A tryptophan is the bulkiest residue of the site examined here, a surface of β-strands and an adjoining helix on Tctex1 domain-containing protein 2 from Caenorhabditis. All structures and binding effects described below came from computation, and none was measured.

Target sequence: MEDANDRNFVLRPTPGQKFRPKAVAGMIQEILGEKLGALTIYNVDEAELVSKDISASIRERLKGLQLPRYKYVIQTMIAEQCGNGATTAVQCVWDEDCDGYLTQRYVTGSIWCEVLVFAIFHY

Starting minibinder, 84 residues: MKKKKKSKKLVVYLEAEEKDIVFFQQKIEKKFSKMSKEEKKKFRKKFEEIEKMFAPFLEKSDHKSAFKIVLAIFFFHFLNFINN

Predicted structure:
Amino acid sequence: MEDANDRNFVLRPTPGQKFRPKAVAGMIQEILGEKLGALTIYNVDEAELVSKDISASIRERLKGLQLPRYKYVIQTMIAEQCGNGATTAVQCVWDEDCDGYLTQRYVTGSIWCEVLVFAIFHY
Amino acid sequence: MKKKKKSKKLVVYLEAEEKDIVFFQQKIEKKFSKMSKEEKKKFRKKFEEIEKMFAPFLEKSDHKSAFKIVLAIFFFHFLNFINN
Repeated sequence: MEDANDRNFVLRPTPGQKFRPKAVAGMIQEILGEKLGALTIYNVDEAELVSKDISASIRERLKGLQLPRYKYVIQTMIAEQCGNGATTAVQCVWDEDCDGYLTQRYVTGSIWCEVLVFAIFHY
Repeated sequence: MKKKKKSKKLVVYLEAEEKDIVFFQQKIEKKFSKMSKEEKKKFRKKFEEIEKMFAPFLEKSDHKSAFKIVLAIFFFHFLNFINN
């Protein structure tokens, strides 16, 4: 019997099927270190290639979590560091009980990178 | 004559399935429509600053790609607000 069609149960993952931001943060930092660690000078063509590579690597890691009710949007931002490049947080407007999100930053030389992962539980 | 090509100092890449982008778009639009006039005005000012950073990128994309980029930036802005 599939009771997942019950609105109340479908709106919430079980504890074992919940997106866990802190665990994913470590995975993302490993990827950022691997892809950006040897870079020090911002180059737009390089940034375009690396941002795609970072995004694809993160997507593979997220798929490996085997959380099938989650949909992911991964935004990788790479900028030339010119002072205060950090942005202030904007309030998440989704269902906070089921949805997860995180950001990770990596800075090396004149390169500033910020990754956003938004995980939406699809009931 | 020397005309400097403006080098892009910001690259944004969005990784998602097409249907998931539409789903996120709908969620963002729904929340935005419920914001007060003052919240919209404040958010619009921040959004305009971000749009200027992405303008060359948007001008060279088709309309759907440009909209997805704008939504990702808008969404990123919302999430960063919550984290502070």

In the starting model, the binder's strand paired with the target's sheet through backbone hydrogen bonds to Ile74, Thr76 and Ile78. Its first and third helices covered a largely nonpolar face that included target Leu116, Phe118 and Ile120. Every substitution was made in the binder, and each variant was compared with the current lead, initially the starting design.

Ser7→Leu + Glu15→Asn strengthened predicted binding and became the current lead. In the N-terminal loop, Ser7 had made no stable contact, whereas leucine lay against target Ala79 and Trp112. In the strand, Asn15 replaced a salt bridge to target Arg59 with side-chain and backbone hydrogen bonds to that residue. The pose shifted, and binder Lys8 and Glu17 lost their salt bridges. New nonpolar contact and hydrogen bonding may have outweighed these losses, but the substitutions were not tested separately.

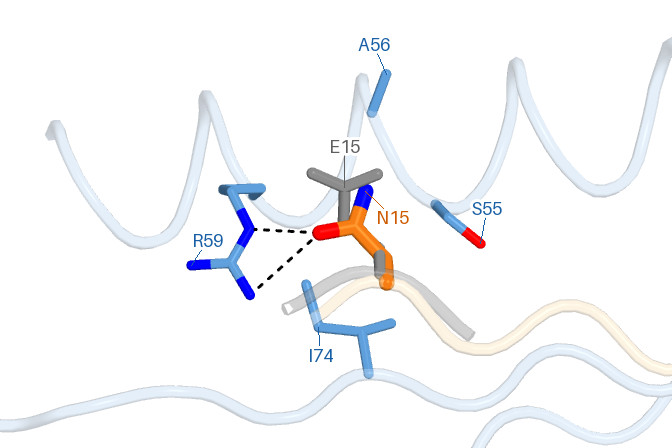
Glu15→Asn beside target Ser55, Arg59 and Ile74, with the old side chain in gray, the new one in orange and target residues in blue. The close-ups each come from a single predicted structure, whose polar contacts are dashed; the text counts only contacts that most of the models share.

Ala72→Asn + Asn80→Met left predicted binding essentially unchanged and was not kept. Both positions lay in the third helix, where Ala72 had only grazed target Gln75, and neither new side chain found a lasting partner. The pose moved and brought binder Phe43, Lys46 and Ile50 onto the target, without net benefit.

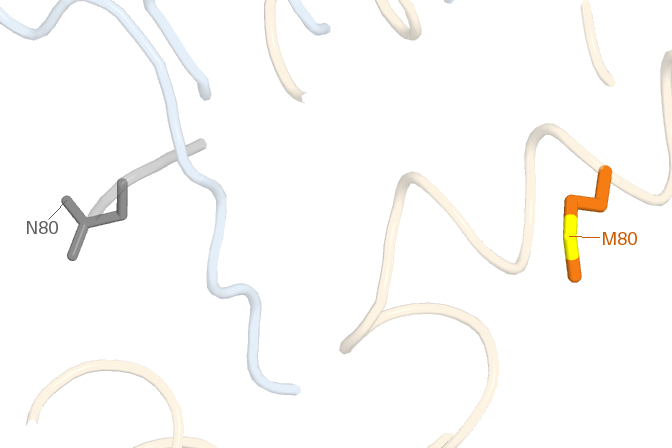
Asn80→Met, with the old binder superposed on the new pose and no target residue near enough to draw.

Predicted binding was stronger with Phe24→Leu, which was carried forward. In the first helix, phenylalanine had rested on target Phe118 and Ile120; leucine kept both contacts and added Val73. A smaller, branched side chain probably fitted this nonpolar patch better, and the gain came despite the loss of a hydrogen bond from binder Lys27 to the backbone of target Phe121.

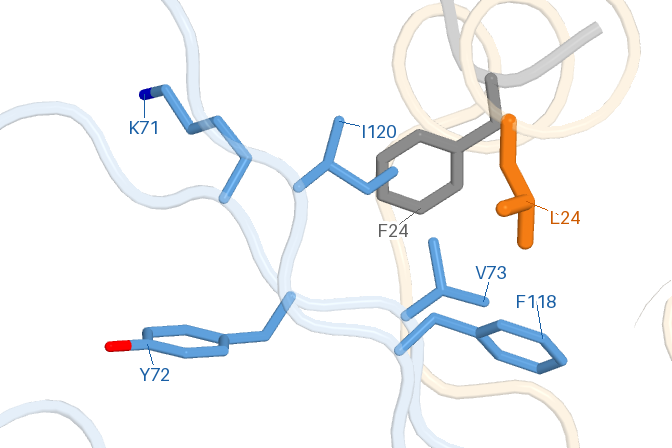
Phe24→Leu among target Val73, Phe118 and Ile120.

Asn83→Ser made no appreciable difference to predicted binding, and the lead was retained. Asparagine, at the end of the third helix, had leaned on target Val93, while the shorter serine only brushed Val93 and Gln91. This contact appeared to contribute little.

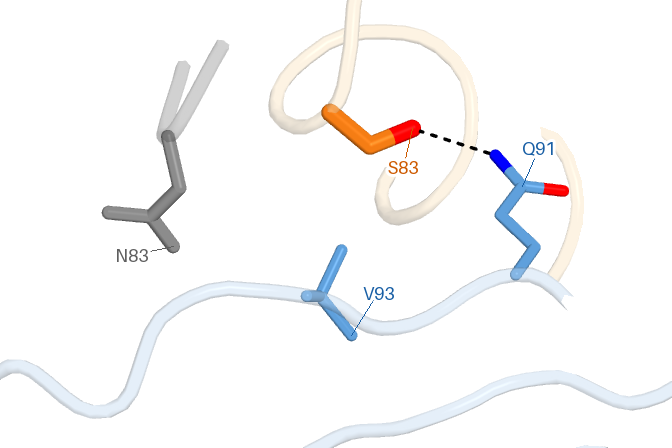
Asn83→Ser near target Gln91 and Val93, with the old binder overlaid on the new pose.

Leu14→Pro + Ile69→Thr weakened predicted binding and was discarded. Leu14 had lain against target Gln75, which proline scarcely reached, and position 69 in the third helix had no stable contact in either form. Proline lacks an amide hydrogen and suits β-strands poorly, so distortion of the paired strand was a plausible cause, although an effect of Thr69 on the fold could not be excluded.

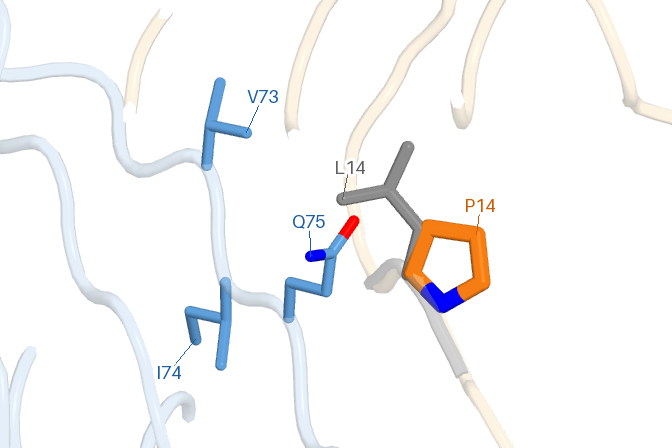
Leu14→Pro alongside target Val73, Ile74 and Gln75.

With Asp20→Leu + Ala72→Gln, predicted binding was much weaker, and the pair was rejected. Asp20, in the first helix, had sat against target Lys71, a favorable neighbor for a carboxylate, and Ala72 had lightly touched target Gln75. The variant could not be placed reliably, so its contacts were unknown. Loss of the acid or crowding by glutamine might have been responsible.

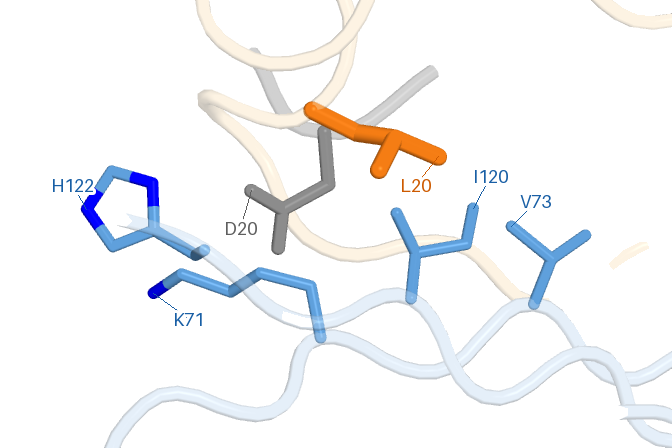
Asp20→Leu with target Lys71, Val73, Ile120 and His122.

Leu7→Thr + Asp20→Pro also gave far weaker predicted binding and was dropped. No dependable pose emerged. Threonine offered less nonpolar surface where Leu7 had covered target Ala79, Gln81 and Trp112, while proline removed the charge beside target Lys71 and may have disturbed the first helix.

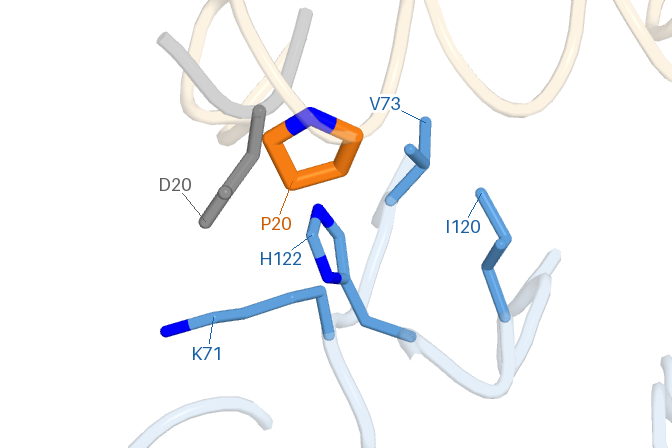
Asp20→Pro near target Lys71, Val73 and Ile120.

Asn15→Asp + Asn83→Gln was about neutral for predicted binding and did not replace the lead. Asp15 formed a salt bridge with target Arg59 in place of asparagine's side-chain hydrogen bond and preserved the backbone bonds. Gln83 contacted target Cys92 instead of Val93. Arg59 thus seemed to accept a short polar partner whether charged or neutral.

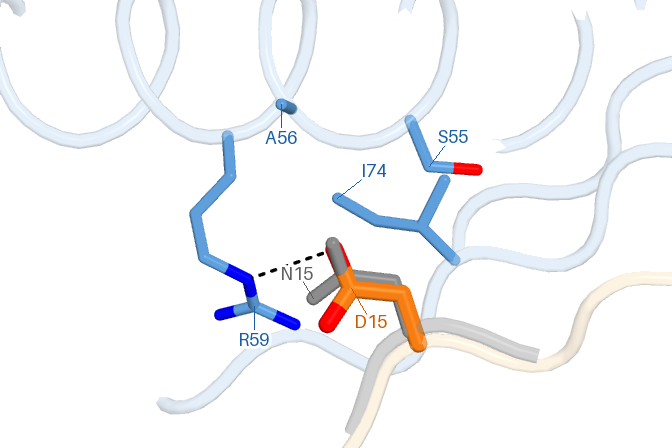
Asn15→Asp facing target Ser55, Arg59 and Ile74.

After Lys9→Met + Lys27→Arg, predicted binding was much the same, and neither substitution was adopted. Met9, in the loop preceding the strand, kept the backbone hydrogen bond to target Tyr42 and added contact with Val44. Arg27, in the first helix, maintained the salt bridge with target Asp99 and exchanged packing on Ile120 for a hydrogen bond to the Phe121 backbone. Either basic residue apparently served beside Asp99.

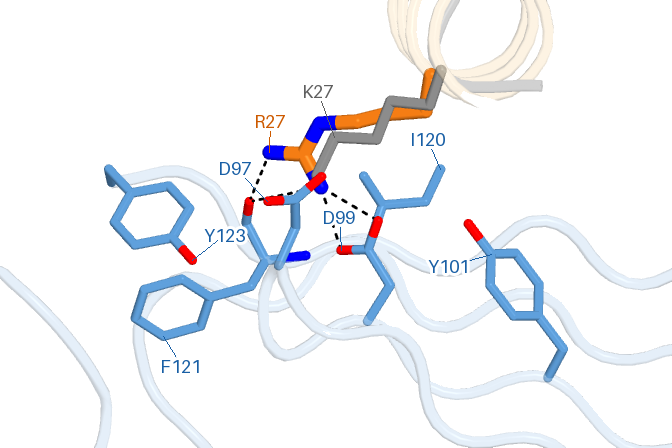
Lys27→Arg with target Asp99, Ile120 and Phe121.

Predicted binding was weaker for Leu10→Met + Phe54→Leu, so the lead stood. Met10 settled on target Met77 and Ala79, which leucine had only skimmed, but the second helix lost its contact with Met77 when Phe54 was shortened. The pose shifted, drawing binder Leu7 off target Ala79 and Trp112, and a backbone bond to target Glu80 passed from binder Lys8 to Lys9. The lost nonpolar packing probably outweighed what methionine added.

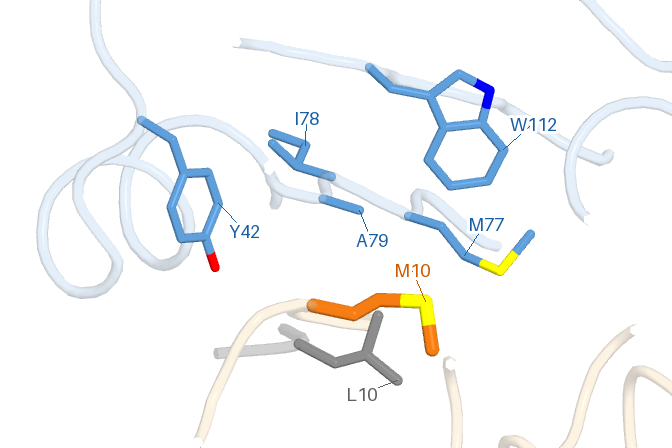
Leu10→Met near target Met77, Ala79 and Trp112.

Lys6→Asp + Asn84→Ser had little effect on predicted binding and was set aside. Position 6 made only glancing contact around target Glu80 with either charge, and the C-terminal residue had no regular partner. Both side chains seemed peripheral in this lead.

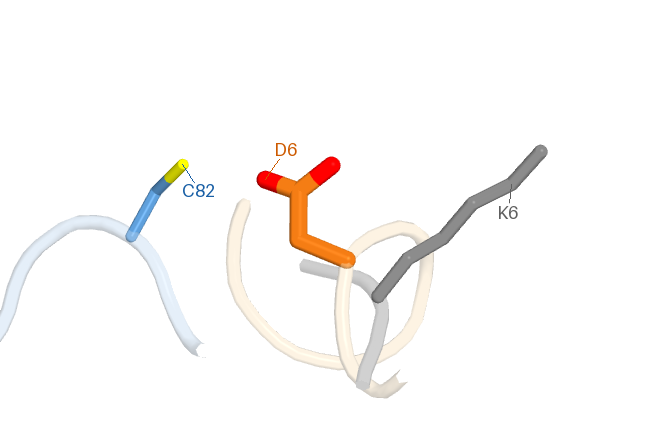
Lys6→Asp beside target Cys82.

Leu7→Arg + Asp20→Tyr greatly weakened predicted binding and was not pursued. The model again gave no trustworthy placement. A charged side chain replaced the leucine on target Ala79 and Trp112, and a bulky ring replaced the acid beside target Lys71. All three variants lacking Asp20 had fared this way, suggesting that it mattered, although each carried a second substitution.

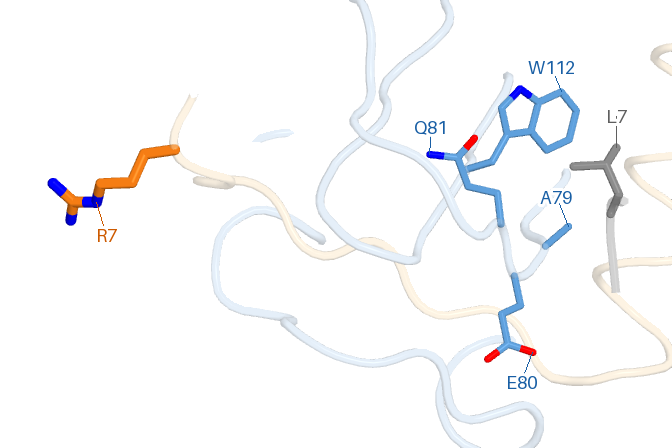
Leu7→Arg with target Ala79, Gln81 and Trp112, the variant superposed on the earlier design's pose.

Ala16→Leu + Leu24→Asn produced much weaker predicted binding and was rejected. Ala16, just after the strand, and Leu24 had both rested on target Val73, with Leu24 also reaching Phe118 and Ile120. Without a reliable pose the cause remained uncertain, but an amide would suit that nonpolar patch poorly, and a larger residue at 16 might have lacked room.

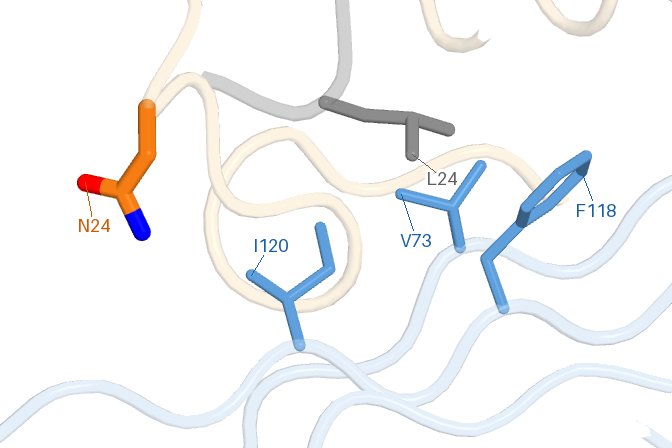
Leu24→Asn against target Val73, Phe118 and Ile120, with the variant overlaid on the earlier design's pose.

Tyr13→Asn + Leu14→Ile yielded stronger predicted binding and became the current lead. Tyrosine had lain along target Ser51, Lys52 and Ser55; asparagine kept the first two contacts and hydrogen-bonded to Ser55. Ile14 stayed on target Gln75, while binder Val12 lost contact with target Met77. A small amide may have matched the polar helix face better, and β-branched isoleucine may have favored the strand conformation, but their shares were unresolved.

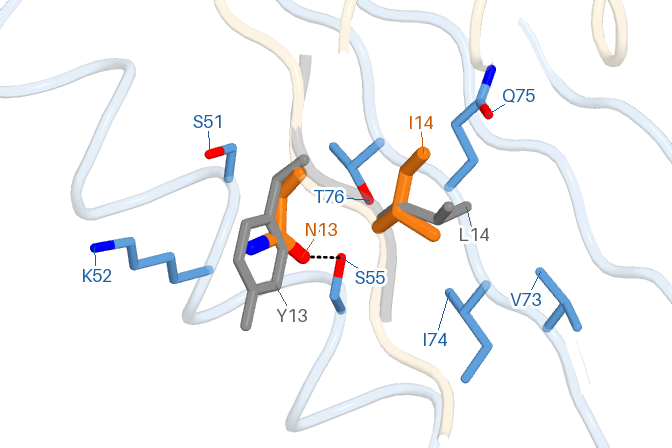
Tyr13→Asn + Leu14→Ile with target Ser51, Lys52, Ser55 and Gln75.

Lys6→Asn + Leu79→His led to weaker predicted binding and was not kept. Position 6 remained marginal. Leu79, in the third helix, had nestled among target Tyr101, Thr103, Leu116 and Phe118, whereas histidine held none of these contacts. Binder Ala72 and Phe76 also lost contacts, with target Gln75 and Glu114 respectively. The more polar ring had probably loosened the helix from the sheet.

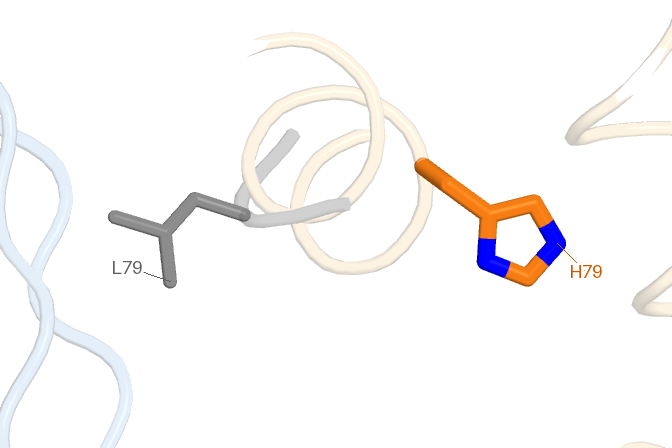
Leu79→His, with the old binder superposed on the new pose and no target residue within drawing range.

Predicted binding grew stronger with Glu51→Leu + Ile73→Ala, and this variant took over as the lead. Neither position, in the second and third helices respectively, made stable contact with the target before or after. The contacts did not explain the gain, which may have arisen within the binder's own fold.

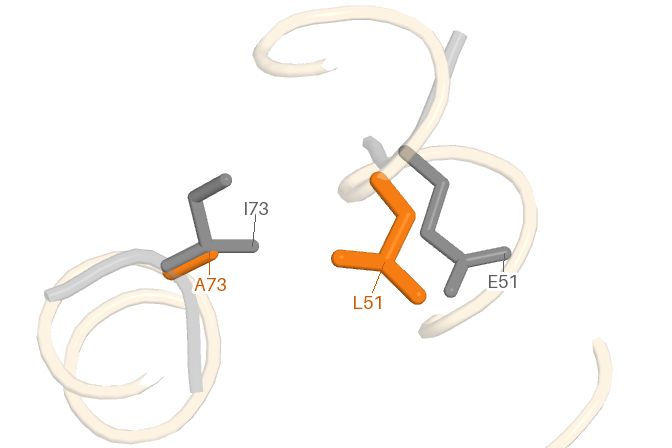
Glu51→Leu + Ile73→Ala, with no target residue close enough to show.

Phe76→Lys + Asn83→Ser left predicted binding about level, and the lead was unchanged. In the third helix, Phe76 had covered target Met77, Glu114 and Leu116; lysine instead formed a salt bridge with Glu114 while approaching the like-charged Arg105. Ser83 gave up asparagine's contacts with target Gln91 and Val93, including a hydrogen bond to Gln91. New interactions, among them a salt bridge from binder Lys31 to target Asp97, may have offset the losses.

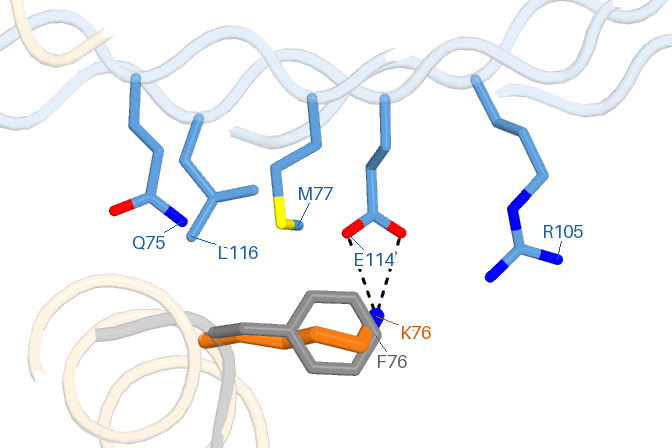
Phe76→Lys among target Met77, Arg105, Glu114 and Leu116.

Lys4→Pro + Lys6→Asn made predicted binding stronger and was retained. Lys4 had hardly touched target Cys82, whereas Pro4 lay against target Trp112. Asn6 lost the backbone pairing that Lys6 had made with Cys82 in the current lead, but binder Met1 reached target Gln91, Lys2 bonded through its backbone to target Arg105, and Leu7 gained contact with target Gln81. Proline packs well on aromatic rings and may have ordered the loop, although it was not tested alone.

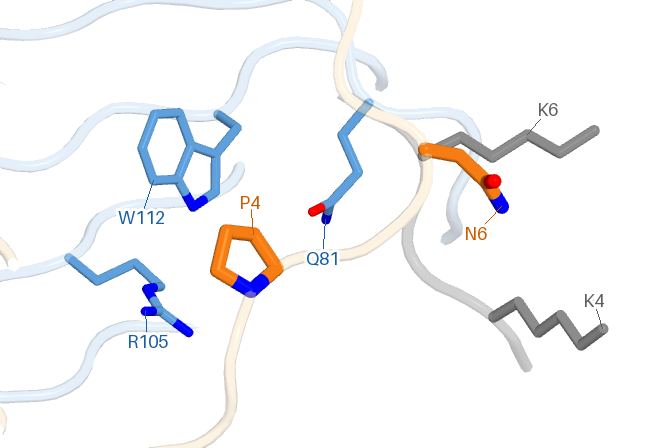
Lys4→Pro + Lys6→Asn with target Gln81, Arg105 and Trp112.

This variant was the best overall, with a confidently modelled interface and far stronger predicted binding than the starting design.

Final sequence: MKKPKNLKKLVVNINAEEKDIVFLQQKIEKKFSKMSKEEKKKFRKKFEEILKMFAPFLEKSDHKSAFKIVLAAFFFHFLNFINN

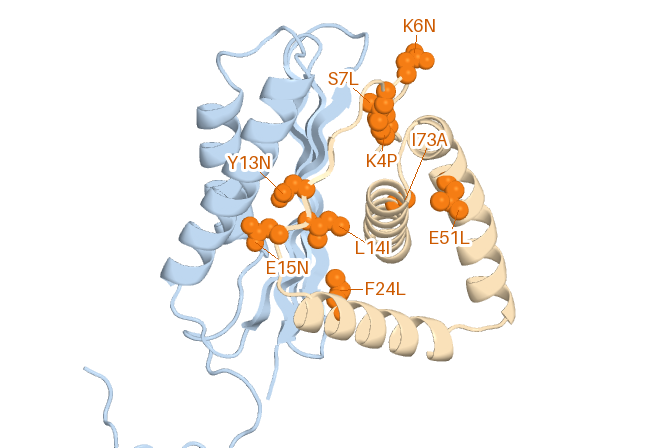
The final complex, with the target in pale blue, the binder in pale orange and side chains that differ from the start as orange spheres.

Taken together, the predictions favored a binder strand paired with target Ile74, Thr76 and Ile78, carrying short polar side chains at positions 13 and 15 toward target Ser55 and Arg59, and a strand-compatible residue such as isoleucine at 14. They favored nonpolar packing around it: binder Pro4 and Leu7 on target Trp112, Phe54 on target Met77, Leu24 on target Val73, Phe118 and Ile120, and Leu79 on target Tyr101, Leu116 and Phe118. The best designs also kept Asp20 beside target Lys71 and a basic residue at 27 beside target Asp99, while binder positions 76 and 83 tolerated change. On the evidence of paired substitutions, the predictions argued against proline in the strand, polar or charged residues at 7, 24 and 79, a larger residue at 16, and replacement of Asp20.